Interviewer: How does a nanobody grip a patch where greasy side chains sit among charges and exposed loop backbone? That is the problem posed by this bacterial glutaredoxin-related protein.

The target: MIRIYGMSTCPDCMSVEEQVKGDSRYEVIDIGEHIRNLKEFMHLRDQSPVFDEAKRSGAVGIPCFVLEDGTVTLNPEDAGLHARPEEEGPSCSLDGKGC

The starting nanobody: QVQLQESGGGSVQPGGSLTLSCAASGYTDSITFMGWFRQAPGKENEGVAAILISTGKITYADSVKGRFTISRDNAKDTVYLRMNSLKPEDTAIYYCASFVLPAGSSSMMAYWGQGTQVTVSS

The predicted pose of the binder on its target:
């Protein structure tokens, strides 16, 4: 069972939650729903070097994936999922060109 | 940037009460979570109480349930931790934390206060 730590207010977390809906290979753990879940996540965050960049930038580091072999990763592709699609439209300039 | 300022720490006797406050300032409109953590000497950082701002859901650690109450004022920028029936085991540095999703961002950001000392001793 692959564990997914996230929050319902996080767009990237909502994306992976939708991808795994009804899939018993995955368990979604909402760190905002119970302090126990948050404690588990914070322990992972304190112990794993995959969070080093998140810590430097001030990011929480969610969604976070714990694979069946215990591997901790922040990359949904490592868990057989895909990242939330970025806005595909060209970046709108101040004048709106390129949309 | 969100800045968090804790206050209300101090020393009390067992059975006493304290109320901690955490005032958030800066870009506070995107705060999604506010909570209290504590760390005693030689112990892991422990979540104490939290509010998920989007739903109003409140959660407590089992060790403080029934004794501590987290609340938030109407301005949504300050949370309080009312601590009753304090025990020596509650002695720790208490930290306020806030999770923020900036507008147009997919990265949830974490901001921490500097901590406030609570000491419970006879």
């Amino acid at each position: 069972m692959i564990r997914i730590y996230g929050m319902s207010t996080c767009p990237d977390c909502m994306s992976v939650e939708e991808q795994v809906k009804g899939d018993s290979r995955y368990e979604v753990i909402d760190i905002g729903e119970h302090i126990r879940n948050l404690k588990e996540f914070m322990h992972l965050r304190d112990q794993s070097p995959v969070f080093d960049e998140a810590k430097r930038s001030g990011a929480v580091g969610i969604p976070c994936f714990v694979l069946e072999d215990g591997t901790v990763t922040l990359n949904p592709e490592d868990a057989g999922l895909h990242a939330r699609p970025e806005e595909e439209g060209p970046s709108c300039s101040l004048d709106g060109k390129g949309c | 940037q969100v800045q968090l300022q804790e206050s209300g720490g101090g020393s009390v006797q067992p059975g006493g009460s304290l109320t901690l406050s955490c005032a958030a300032s800066g870009y506070t409109d995107s705060i999604t979570f506010m909570g209290w953590f504590r760390q005693a000497p030689g112990k892991e950082n422990e979540g104490v109480a939290a509010i998920l701002i989007s739903t109003g859901k409140i959660t407590y650690a089992d060790s403080v349930k029934g004794r501590f109450t987290i609340s938030r004022d109407n301005a949504k920028d300050t949370v309080y931790l009312r601590m009753n029936s304090l025990k020596p085991e509650d002695t720790a540095i208490y930290y306020c934390a806030s999770f923020v999703l900036p507008a147009g961002s997919s990265s949830m950001m974490a901001y921490w206060g500097q901590g406030t000392q609570v000491t419970v001793s006879s």

Designer: It has to cover nonpolar surface while leaving polar groups with partners or water. The structures and outcomes here are all computed, so experiments might tell a different story. Numbering is sequential along each chain, not by an antibody scheme.

Interviewer: What do Ala50Lys and Leu52Thr do in the binder's CDR2?

Designer: Predicted affinity decreases. Ala50 only grazes target Ile35, as Leu52 does target Met7 and Gly32. A long, charged lysine may fit badly there, but the variant has no reliable structure to check.

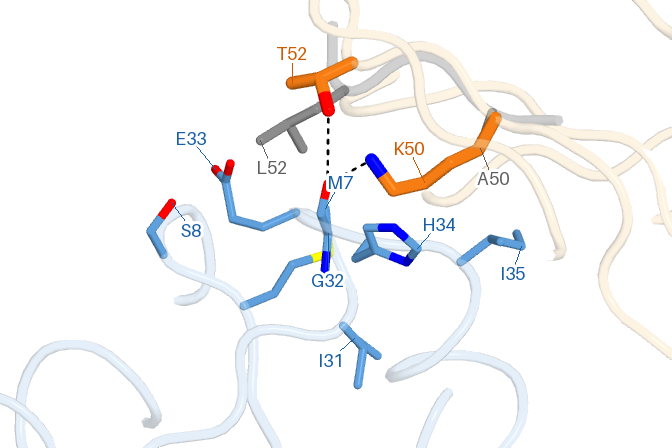
Ala50Lys and Leu52Thr near target Met7, Gly32 and Ile35, with old side chains gray, new ones orange and target residues blue. These views use one predicted model apiece and draw its polar contacts as dashes; the text counts only contacts that most of the models share.

Interviewer: And two aromatics in that loop, Leu52Phe and Ser54Phe?

Designer: That design ranks lower. Ser54 originally brushes target Thr9. Two rings might crowd this edge, though their placement is uncertain.

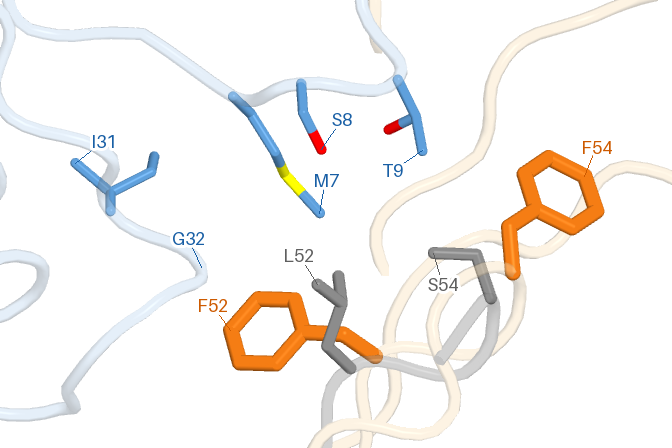
Leu52Phe and Ser54Phe beside target Met7, Thr9 and Gly32.

Interviewer: What about Thr32Val in CDR1, with Phe99His and Ala110Ile in CDR3?

Designer: Predicted binding is reduced. Phe99 lies against target Met7, Leu38 and Val60, a nonpolar cluster that may suit histidine less. Without a dependable pose, I cannot blame one substitution.

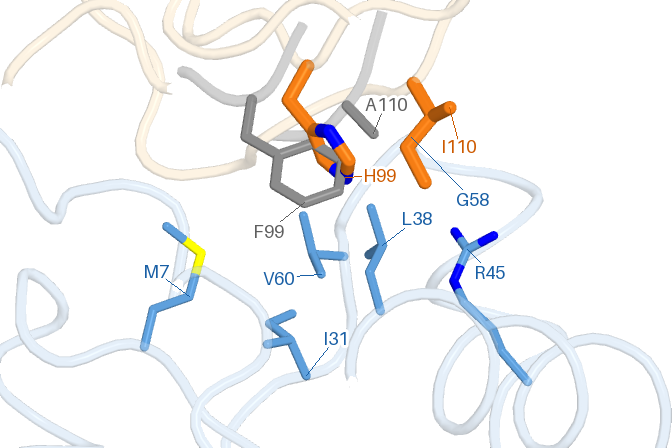
Phe99His and Ala110Ile with target Met7, Leu38, Gly58 and Val60.

Interviewer: How do Val100Thr, Met108Leu and Met109Glu fare in CDR3?

Designer: They are predicted to be about neutral. Leu108 keeps the backbone hydrogen bond to target Val60, trading target Thr9 and Ile62 for Met7. Glu109 loosens against target Gly58 and Ala59, while position 100 has no steady contact either way. Binder Ser106 gains hydrogen bonds to target Asp12, possibly compensating.

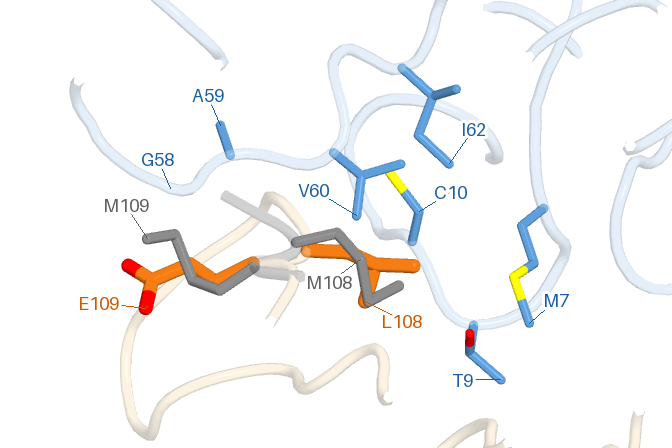
Met108Leu and Met109Glu with target Cys10, Gly58, Ala59 and Val60.

Interviewer: Suppose CDR1 takes Phe33Met, and CDR3 Phe99Gly and Leu101Phe?

Designer: The result is a poorer predicted binder. In the baseline, Phe33 covers target Met7 and Leu38, and Leu101 meets target Pro11. The new arrangement is unresolved, but removing the Phe99 ring plausibly leaves a hole.

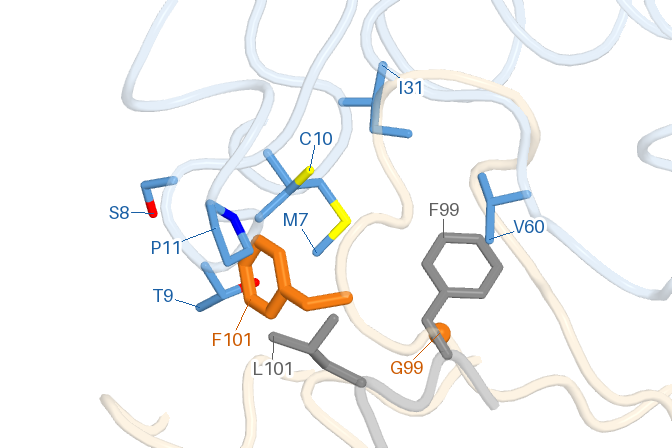
Leu101Phe and Phe99Gly, laid onto the earlier pose, near target Met7, Pro11 and Val60.

Interviewer: What comes of Thr32Ile, Leu52Thr and, also in CDR2, Thr59Ser?

Designer: Predicted binding is essentially unchanged. Thr52 adds a hydrogen bond to the target's Gly32 backbone. Ser59 keeps its bond to the target's Ile35 backbone but loses packing there, so the effects may cancel. Position 32 stays peripheral.

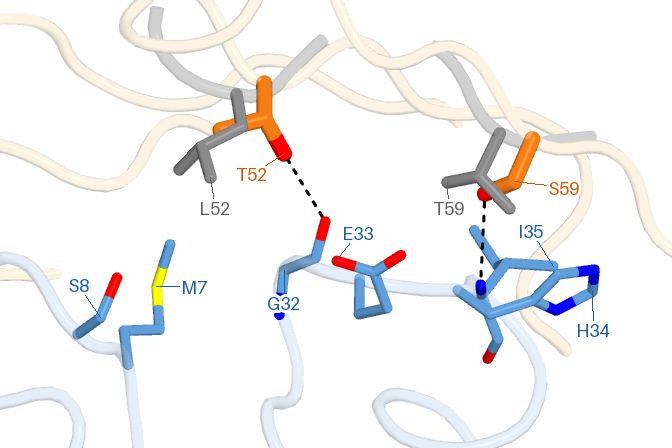
Thr59Ser and Leu52Thr beside target Gly32, His34 and Ile35.

Interviewer: And Ser54Tyr with Ala110Gly?

Designer: The pair is predicted to be deleterious. Ala110 bonds backbone to backbone with target Gly58. Glycine could loosen that segment, or a ring at 54 could be awkward; no trustworthy pose separates these possibilities.

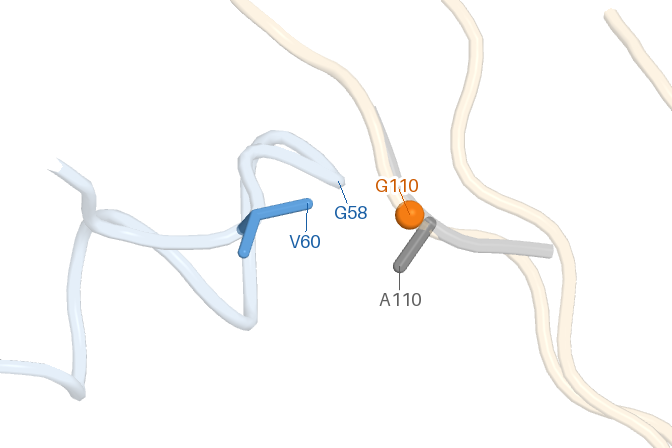
Ala110Gly with target Gly58 and Val60.

Interviewer: Where do Thr32Ile, Ser54Lys and Leu101Gly leave the design?

Designer: It ranks lower. Glycine removes the side chain resting on target Pro11, and lysine puts a charge near target Thr9. Either could matter, but the new contacts are unknown.

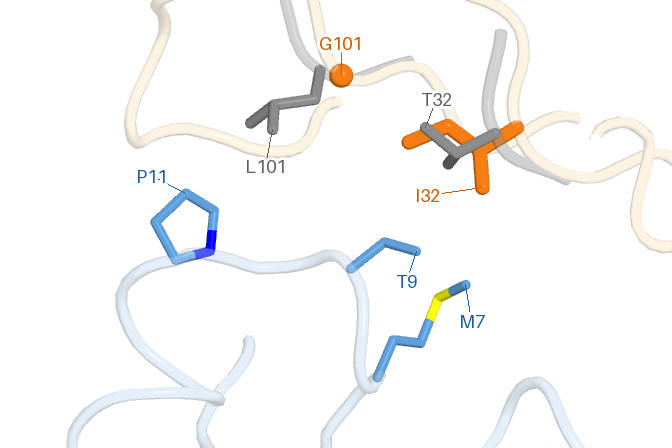
Thr32Ile and Leu101Gly near target Met7, Thr9 and Pro11.

Interviewer: What about Phe99Tyr and Ser106Arg in CDR3?

Designer: Predicted affinity hardly moves. Tyr99 keeps the ring's nonpolar partners. Arg106 forms salt bridges with target Asp12 and Glu86, but also approaches the target's positive Arg84, which may offset them.

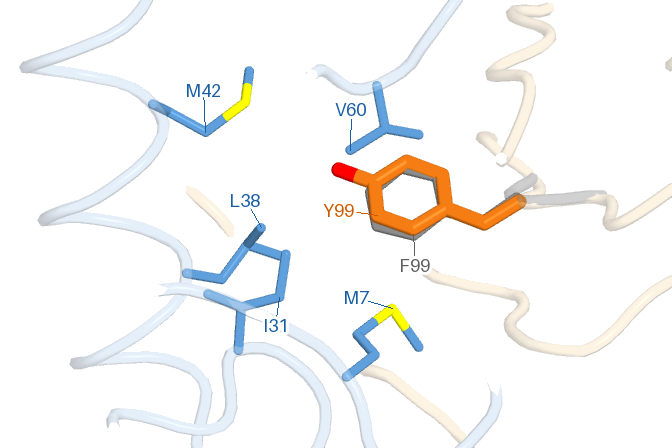
Phe99Tyr among target Met7, Leu38 and Val60.

Interviewer: How does the trial with Lys57His, Thr59Leu and Ala110Asp turn out?

Designer: Predicted binding is reduced. CDR2 gives up the lysine that pairs with target Glu33, and aspartate brings charge near the target's nonpolar Val60. Both are only possible causes, since the complex is not reliably modelled.

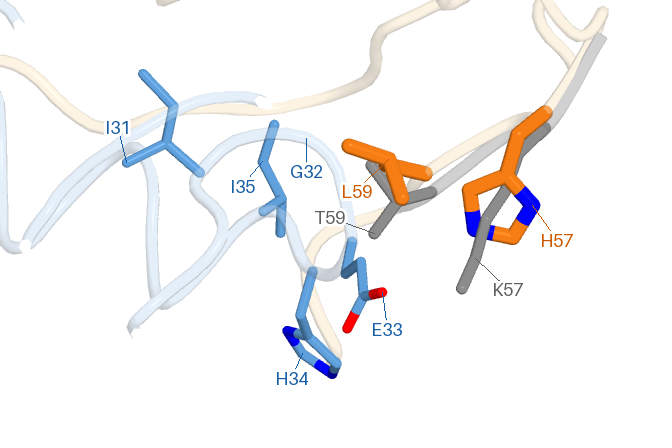
Thr59Leu and Lys57His beside target Glu33, His34 and Ile35.

Interviewer: And Phe33Tyr, Lys57Leu and Ser106Lys?

Designer: They rank about level with the baseline. Tyr33 adds contact with target Gly32. Leu57 still touches target Glu33 without the salt bridge, while Lys106 makes one with target Glu86, perhaps an even exchange.

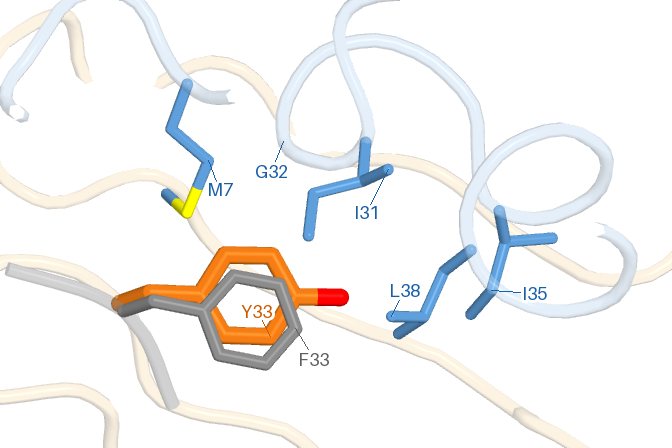
Phe33Tyr with target Met7, Gly32 and Leu38.

Interviewer: What if Thr59Leu comes with Ala110Met?

Designer: That is predicted to be roughly neutral, so the starting design remains the baseline. Met110 reaches target Met42 and Val60, while Leu59 loses the hydrogen bond to target Ile35. Added packing may balance that loss.

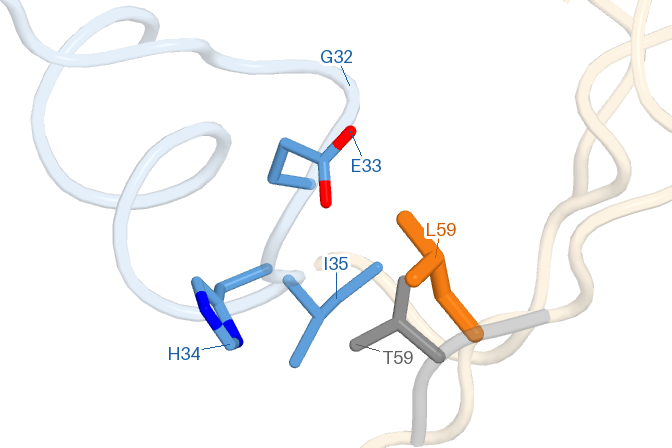
Thr59Leu beside target Glu33, His34 and Ile35.

Interviewer: How about Thr32Arg with Ala110Ile?

Designer: Predicted affinity increases, and both substitutions enter the baseline. Arg32 settles against target Thr9, which threonine only grazes. Ile110 keeps the backbone bond to target Gly58 and adds nonpolar contact with target Val60. Binder Ser106 also bonds to target Arg84. Neither substitution is isolated, but Ile110 now seems an unlikely cause of the earlier loss alongside His99.

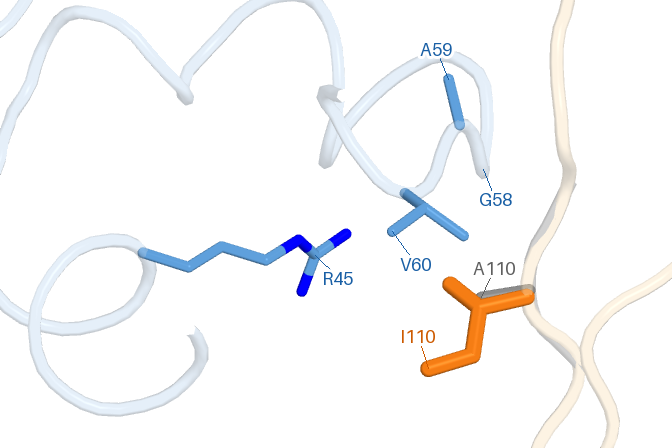
Ala110Ile near target Gly58, Ala59 and Val60.

Interviewer: From there, what do Arg32Gln, Phe33Met and Ile58Ala do?

Designer: Predicted binding is improved, and all three carry forward. The Gln32 amide can suit a hydroxyl partner, and it hydrogen-bonds to target Thr9. Met33 retains target Met7 and Gly32 but releases Leu38. Position 58 in CDR2 has no steady contact before or after, though neighboring Thr59 gains a bond to target His34. The loops may simply settle better together.

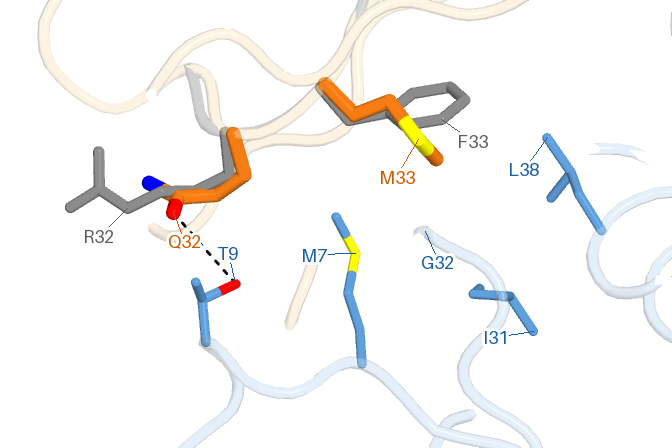
Phe33Met and Arg32Gln with target Met7, Thr9, Gly32 and Leu38.

Interviewer: What about Leu52Met, Thr59Asn and Phe99Trp?

Designer: This is a poorer predicted binder. Met52 and Trp99 both gain contact with target Met7, whereas Asn59 lacks the bond to target His34, and binder Glu44 loses one to target His43. Those losses or tryptophan's bulk may outweigh the extra packing.

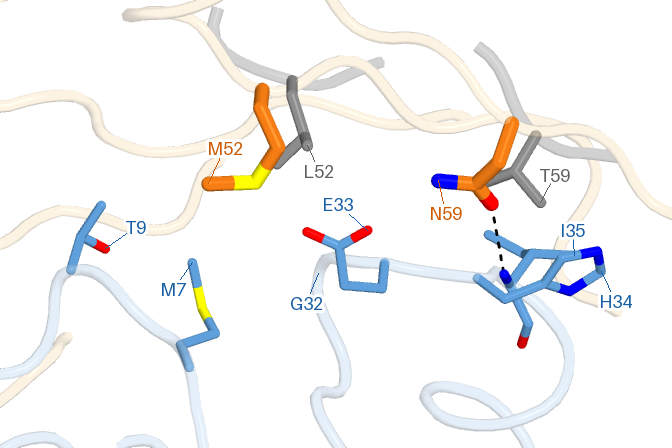
Thr59Asn and Leu52Met near target Met7, His34 and Ile35.

Interviewer: And Ser106Leu, Met108Leu and Ile110Trp?

Designer: Predicted affinity decreases. Leu106 gives up a hydrogen bond to target Asp12, and Leu108 loses target Cys10 and Ile62. Trp110 reaches target Met42 and Arg45, but the binder's framework Trp112 loses Met42, suggesting the rings compete for space.

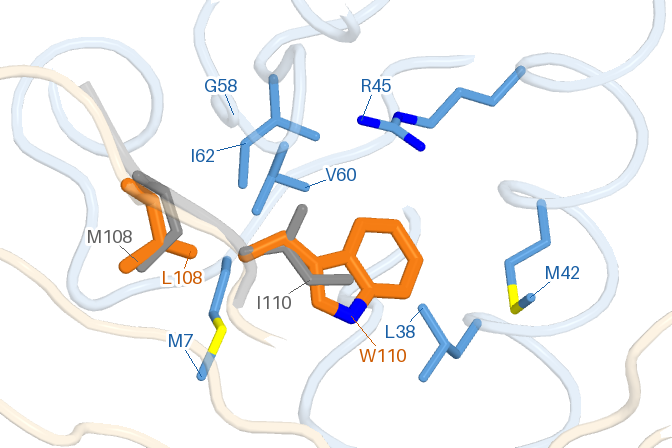
Met108Leu and Ile110Trp with target Met42, Arg45, Val60 and Ile62.

Interviewer: What follows from Lys57Val and, in CDR3, Ser105Arg?

Designer: The design ranks lower. Val57 loses a faint contact with target Glu33, and position 105 only skims target Pro11 either way. Binder Thr59 loses its bond to target His34, but otherwise the contacts explain little.

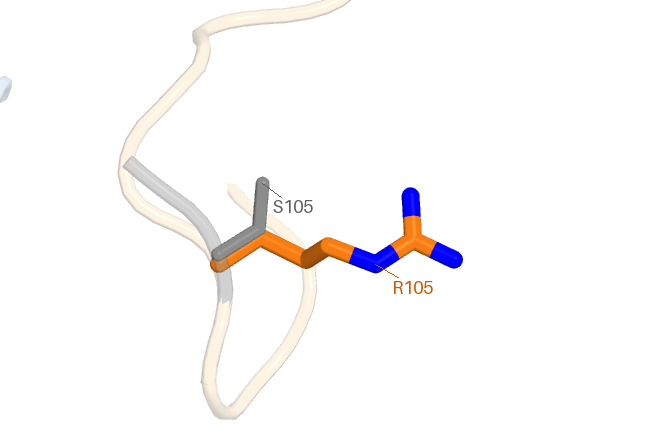
Ser105Arg, with no target residue close enough to be drawn.

Interviewer: How do Phe99Lys and Leu101Tyr fare?

Designer: Predicted binding is sharply reduced. Phe99 rests on target Leu38 and Val60, where burying a lysine should be costly. Tyrosine may also disturb the contact with target Pro11; the variant cannot be placed with confidence.

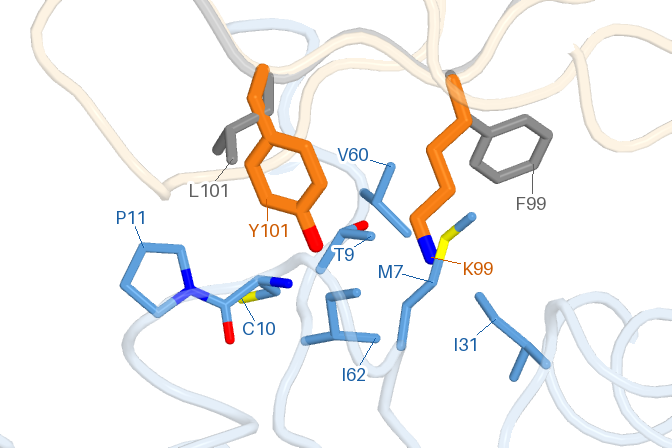
Phe99Lys and Leu101Tyr, laid onto the earlier pose, near target Met7, Pro11 and Val60.

Interviewer: And Leu52Tyr with Ile110Leu?

Designer: That makes a better predicted binder, and both are kept. Where Leu52 meets only target Gly32, Tyr52 also covers target Met7 and Asp30 and hydrogen-bonds to that aspartate. Leu110 keeps the backbone bond to target Gly58 but loses packing against Val60. Tyrosine's ring and hydroxyl look well matched to this mixed surface, although the trial does not isolate them.

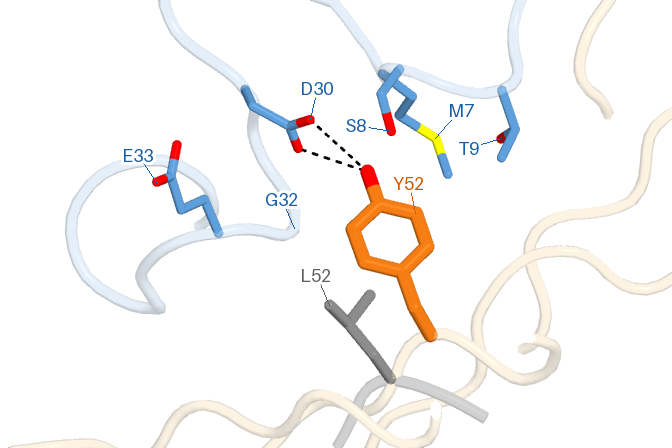
Leu52Tyr beside target Met7, Asp30 and Gly32.

Interviewer: Which design is best overall?

Designer: That one, carrying Thr32Gln, Phe33Met, Leu52Tyr, Ile58Ala and Ala110Leu. It ranks far higher than the start, with a moderately confident predicted interface.

Its sequence: QVQLQESGGGSVQPGGSLTLSCAASGYTDSIQMMGWFRQAPGKENEGVAAIYISTGKATYADSVKGRFTISRDNAKDTVYLRMNSLKPEDTAIYYCASFVLPAGSSSMMLYWGQGTQVTVSS

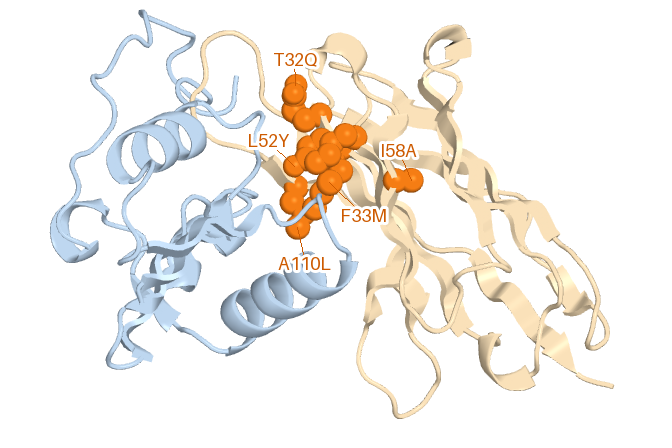
The final complex, with the target pale blue, the binder pale orange and side chains that differ from the start as orange spheres.

Interviewer: So what does this target want from a binder?

Designer: The predictions favor a nonpolar center over target Met7, Leu38 and Val60. Binder Phe99 supplies it, with tyrosine apparently tolerated, alongside Met108, while Leu101 covers target Pro11. Framework Phe37 and Trp112 meet target Met42. The backbones of binder 108 and 110 bond to target Val60 and Gly58, and the higher-ranking designs carry isoleucine or leucine at 110.

Around that center, they favor binder Met33 and side chains that combine packing with polar groups: Gln32 by target Thr9, Tyr52 by target Asp30, and Thr59 on the target's Ile35 backbone. Framework Asp62 pairs with target Arg36.

They disfavor designs with glycine, histidine or lysine at binder 99, replacements for Leu101, large residues at 54, or glycine, aspartate or tryptophan at 110, although each warning comes from combined substitutions. Extra salt bridges from position 106 bring no clear predicted gain.